Side-chain changes in a minibinder designed against TusA

The target is TusA, a small sulfurtransferase from Pseudomonadota. The site is a mostly helical surface with an adjoining loop, combining hydrophobic and charged side chains.

Target sequence: MAHYDLDARRLLCPMPVIKTQNMAKKLAHGDTLTVLATDPGAKHDLPCWCRINGHKLIECKDLDGEIHITLELIKD

Starting binder, 86 residues: SKHYTILIRGKKVDEELINEAREAFKKVAKKNNIPTISDEEFERMFRKAAKKGSGVEAKLKNNYSLMIDVSASDNPIVLILIGKEN

In silico complex, binder last:
């Protein structure tokens, strides 16, 4: 299990999700990923992406105008 | 685990882009036996997503979910996510 960060700040929706999806392809089952975003829409898009793709949403925080979304990769 | 992503780039948010996205969704749905929504509901979701600046979701039959997200109008990117929920 490894932990990664992805900087998606200053990107408008849906680009944070697109970057997350591309990163997720490189990661292994059980890895965790924290996505940093500034577009408020990412609070809706990234949890939705997790749910639809069967990944585990660990945490979604709004910290000083930044959105930090941590997820765990679930891969068959 | 069945999930699908459709990514479309356009020049502006208009009827042509909405139709292209709708047809891409229908093709994926037909090929994979995924329930669909009406053309009117698809357009409503698309236009709402374009105004909202984040995804718009709908539950489909057989425990599928659909999200449509549409970015900035001058070079829009359309993201459509489809997946079967547990």
């Amino acid at each position: 299990m490894a932990h990664y960060d992805l900087d998606a700040r200053r990107l408008l929706c849906p680009m944070p999700v697109i970057k997350t999806q591309n990163m997720a392809k490189k990661l292994a089952h059980g890895d965790t990923l924290t996505v940093l975003a500034t577009d408020p829409g990412a609070k809706h898009d990234l949890p939705c992406w997790c749910r639809i793709n069967g990944h585990k949403l660990i945490e979604c925080k709004d910290l000083d105008g930044e959105i930090h979304i941590t997820l765990e990769l679930i891969k068959d | 685990s069945k999930h699908y992503t459709i990514l479309i780039r356009g020049k502006k948010v208009d009827e042509e882009l909405i139709n292209e996205a709708r047809e891409a969704f229908k093709k994926v749905a037909k090929k994979n036996n995924i329930p669909t929504i009406s053309d009117e509901e698809f357009e409503r979701m698309f236009r709402k997503a374009a105004k909202k600046g984040s995804g718009v979701e709908a539950k489909l039959k057989n425990n599928y979910s659909l999200m449509i997200d549409v970015s900035a109008s001058d070079n829009p990117i359309v993201l459509i996510l489809i997946g079967k929920e547990n």

The binder lays its strands across target P14, V17, I18, C48, W49 and I52, and makes polar contacts with target Q21, D45, R51 and N53. All structures and effects described here are a model's predictions and have not been verified by experiment. Each variant is compared with the parent sequence, meaning the best design up to that point, and every mutation is in the binder.

1. E85M replaces a loop glutamate that lies against target R51 and forms a salt bridge with it. The sequence containing E85M is predicted to bind about as tightly as the parent, and the mutation is not kept. Methionine still rests on R51, which suggests that this salt bridge adds little.

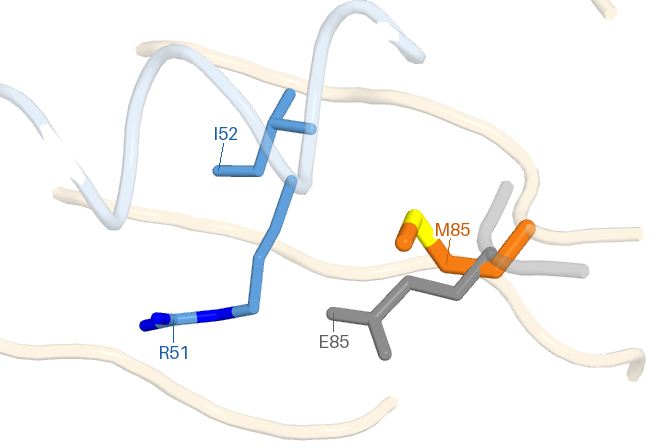
E85M beside target R51 and I52, with the old side chain gray, the new one orange and target residues blue. Dashes in these pictures mark polar contacts in a single prediction; a bond that most other predictions lack is treated as absent in the text.

2. I82L and G83E change neighbors in strand 4 that only graze target I52. If both are applied, binding is expected to go down sharply. The model finds no reliable placement for the binder, so there are no new contacts to read, and this variant alone cannot separate the two mutations.

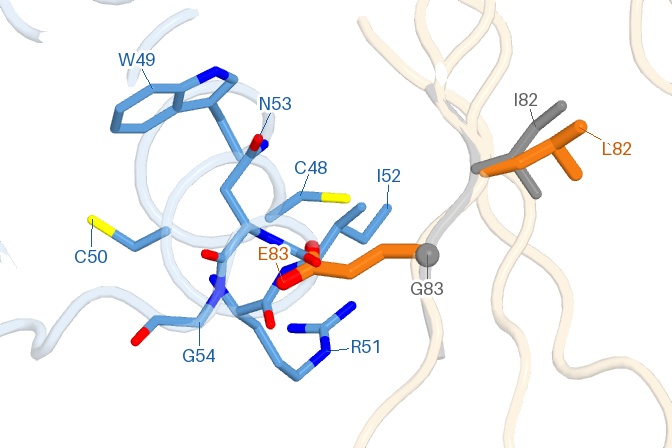
I82L and G83E overlaid on the parent's pose, near target W49, R51, I52 and N53.

3. G55H and G83W replace two glycines: loop residue G55, whose backbone hydrogen-bonds to target D45, and G83 at the edge of target I52. With this pair, predicted binding comes out far weaker than for the parent sequence. No dependable pose emerges. Either ring might crowd its surroundings or disturb a backbone shape that suits glycine.

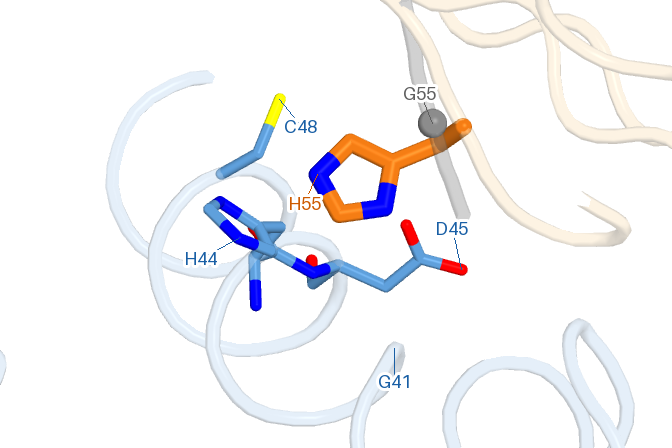
G55H overlaid on the parent's pose, with target G41, H44, D45 and C48.

4. L79T alters a strand 4 leucine that sits on target P14 and V17. Given L79T, modeled binding drops steeply. The binder's position becomes uncertain, probably because the shorter, more polar threonine cannot match leucine's fit on this hydrophobic patch.

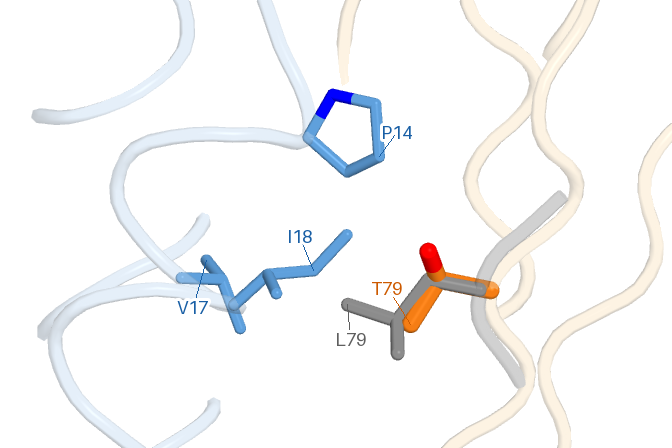
L79T with target P14, V17 and I18.

5. S54E changes a loop serine lying against target G41. As modeled, it appears to impair binding. The complex is poorly defined, but a longer, negative side chain may be unwelcome so near target D45.

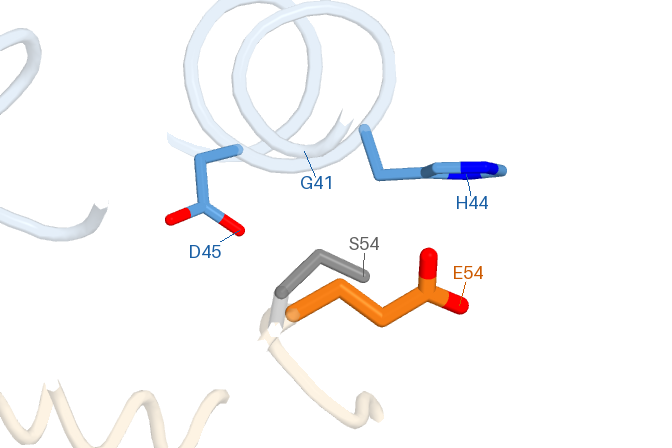
S54E overlaid on the parent's pose, near target G41, H44 and D45.

6. G83V changes only the glycine that skims target I52. The sequence containing it is predicted to bind more loosely, with no settled pose. Every variant with a side chain here has lost ground, so space or backbone geometry may favor glycine. Its slight contact with the target does not explain the effect.

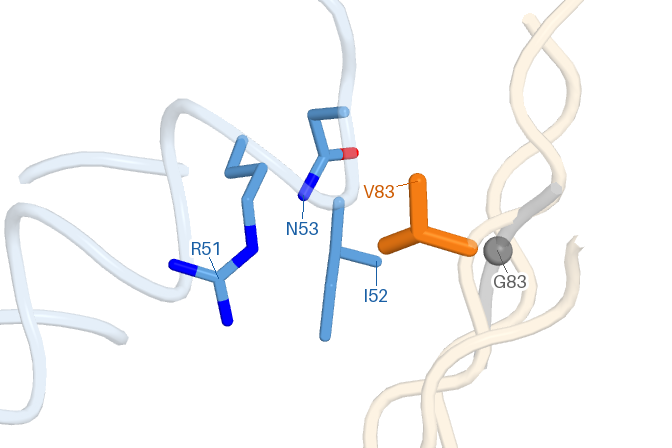
G83V overlaid on the parent's pose, with target R51, I52 and N53.

7. E57K and L79F come together. E57, in strand 2, touches target C48 and pairs with target R51, while L79 covers target P14 and V17. If both are applied, predicted binding goes down a long way, and no clear binding mode remains. Lysine could repel R51 and phenylalanine could overfill leucine's space, but neither effect is isolated.

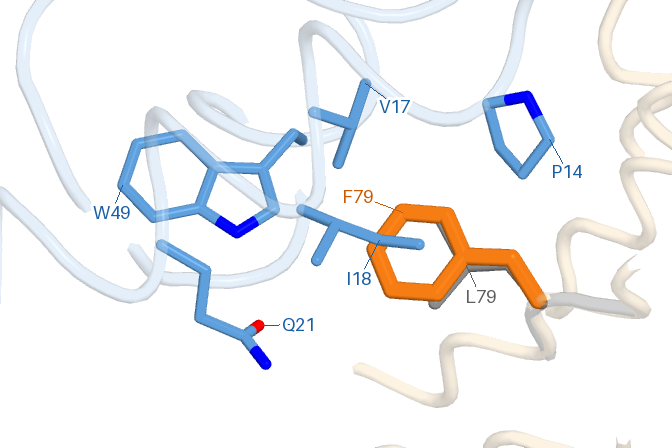
L79F overlaid on the parent's pose, among target P14, V17, I18 and W49.

8. S71D replaces a loop serine in marginal contact with target C13 and P14. With S71D, computed binding comes out weaker than for the parent sequence. The docking is uncertain; one possible cause is the cost of stripping water from a carboxylate beside these largely nonpolar residues.

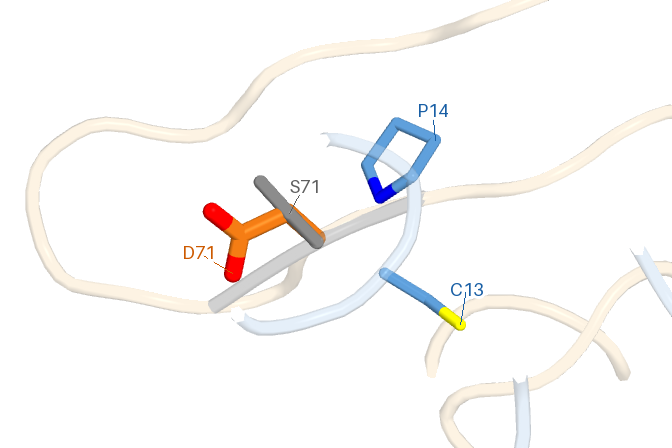
S71D overlaid on the parent's pose, next to target C13 and P14.

9. H3Y and G55Y affect two hydrogen-bonding positions. H3, in strand 1, leans on and bonds to target N53, and the G55 backbone bonds to target D45. Given both, predicted binding drops heavily, leaving no trustworthy pose. A ring at position 55 again accompanies a large loss, although H3Y could also be responsible.

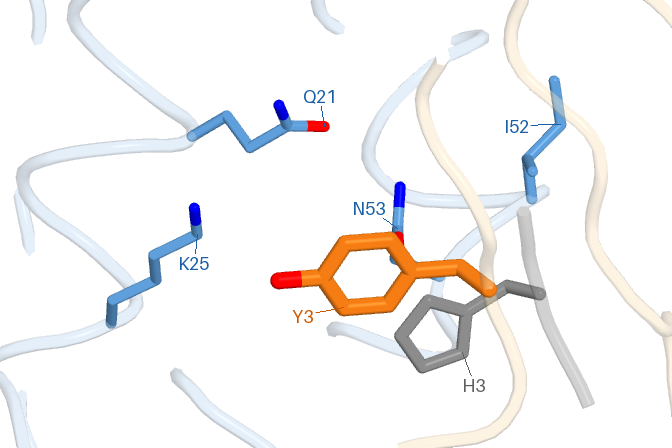
H3Y with target Q21, K25, I52 and N53.

10. I77V trims a strand 4 side chain that rests on target P14. In the model, it appears to leave binding essentially unaffected. Valine keeps P14 and also touches target M15, so either branched hydrophobic residue seems adequate. The starting design remains the parent sequence.

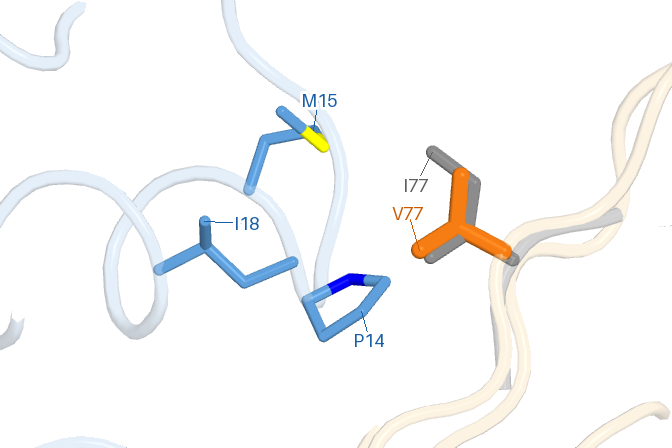
I77V with target P14, M15 and I18.

11. T5S shortens a strand 1 threonine that touches and hydrogen-bonds to target Q21, and S73H replaces a loop serine with no consistent target contact. The sequence containing both is predicted to bind more tightly, and becomes the parent. S5 now only brushes Q21, while H73 reaches target L12. Binder I77 also gains target M15, and binder L79 gains target I18. The added packing may outweigh the lost hydrogen bond, but neither mutation can be credited alone.

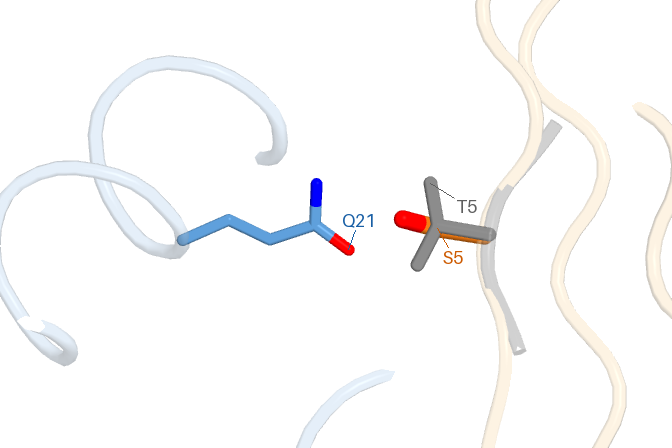
T5S beside target Q21.

12. E57D shortens the glutamate that, in this parent, lies against target H44 and C48 and forms a salt bridge with target R51. If it is applied, binding is expected to go up. Aspartate retains C48 and the salt bridge, and hydrogen-bonds to H44. The shorter chain probably places its carboxylate where it can serve both polar partners. E57D is carried forward.

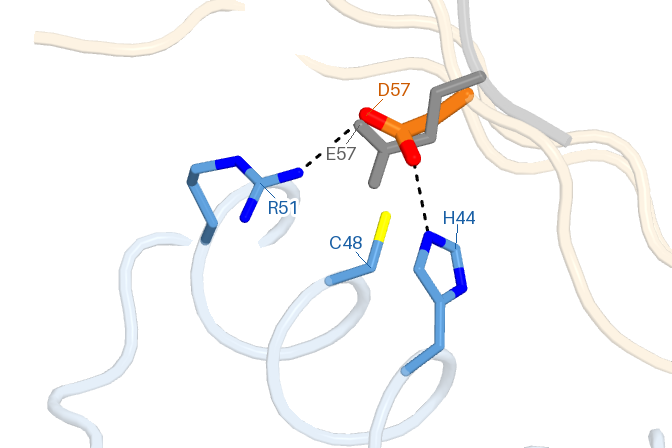
E57D with target H44, C48 and R51.

13. L7S replaces a strand 1 leucine that now makes only glancing contact with target I18. With L7S, predicted binding comes out far weaker than for the parent sequence. Serine has no lasting target contact, and binder E85 loses its packing against target R51. Those changes hardly explain so large a loss; leucine may help support the binder's own sheet.

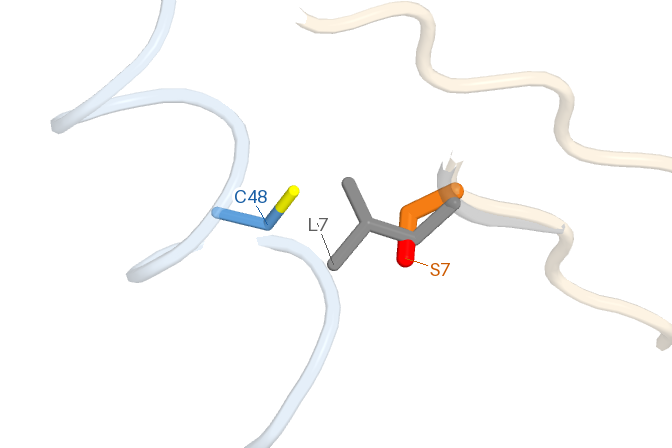
L7S with the parent binder overlaid on the variant's pose, and target C48 drawn.

14. L66E changes a strand 3 leucine that scarcely reaches target I52. Given L66E, computed binding drops severely, and the binder cannot be placed reliably. Its neighbors S65 and M67 face the target, so L66 probably points into the binder's core, where a charge would destabilize the fold.

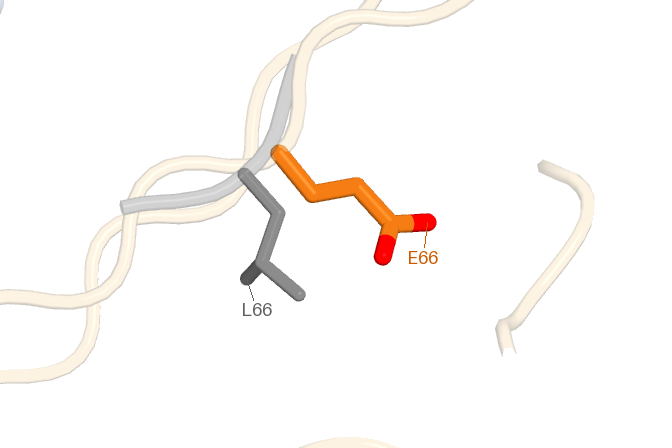
L66E overlaid on the parent's pose, with no target residue close enough to draw.

15. D69L replaces a strand 3 aspartate that touches target P14 and sits near the like charge of target D45. As modeled, it appears to enhance binding greatly, and it joins the parent sequence. Leucine nestles against target C13, P14, V17 and D45, probably relieving repulsion while extending the hydrophobic contact. The gain comes despite three lost interactions: binder H3's hydrogen bond to target N53, binder S54's contact with target G41, and a backbone hydrogen bond from binder G55 to target H44.

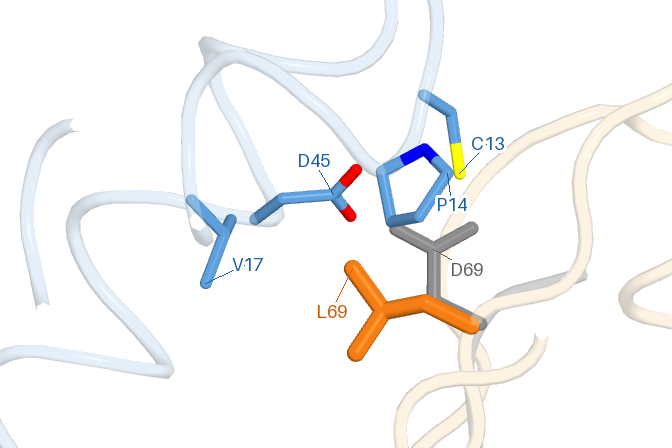
D69L with target C13, P14, V17 and D45.

16. I82L, this time alone, changes the strand 4 isoleucine that grazes target I52. The sequence containing it is predicted to bind with about unchanged tightness, so the parent stays. Leucine's contact is just as slight. That points toward G83E as the problem in variant 2, though the parent differed then.

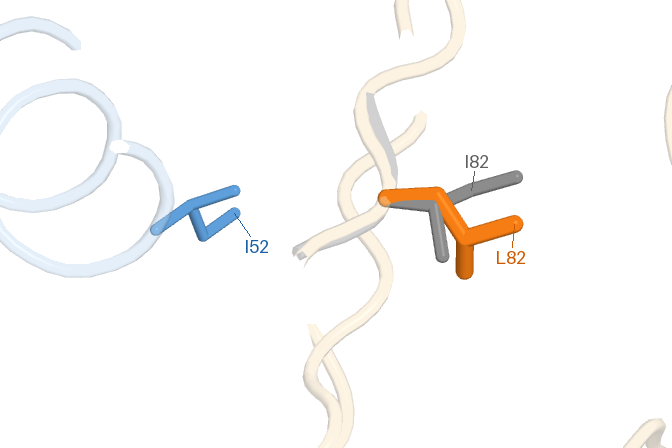
I82L beside target I52.

The best design carries T5S, E57D, D69L and S73H, and is predicted to bind far better than the start, with a confidently modeled interface.

Final sequence: SKHYSILIRGKKVDEELINEAREAFKKVAKKNNIPTISDEEFERMFRKAAKKGSGVDAKLKNNYSLMILVSAHDNPIVLILIGKEN

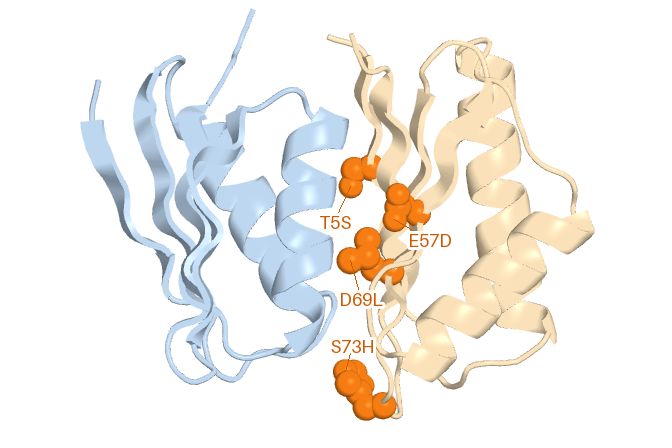
The final complex, with the target pale blue, the binder pale orange and the side chains of T5S, E57D, D69L and S73H as orange spheres.

For this target, the predictions favor a hydrophobic sheet face with well-placed polar groups around it. Binder L69, I77 and L79 cover the patch around target P14 and V17 and suit medium-sized aliphatic side chains, with valine also tolerated at 77. Binder S65, M67 and L81 cover target C48, W49 and I52, although no alternatives were tried there.

At binder position 57, the model prefers a short acid that reaches both target H44 and R51, whereas the charge at 85 looks dispensable. In the final complex, binder H3 touches target N53, S5 hydrogen-bonds to target Q21, and the G55 backbone bonds to target D45. Binder S5 and H73 are supported only as a pair, and H73 is not among the final steady contacts.

The predictions argue against acids at binder positions 54 and 69, near target D45, and at 71, beside target C13 and P14. They also disfavor polar replacements for binder L7, L66 and L79, and support keeping glycine at 83 and, less certainly, at 55, which was never changed alone.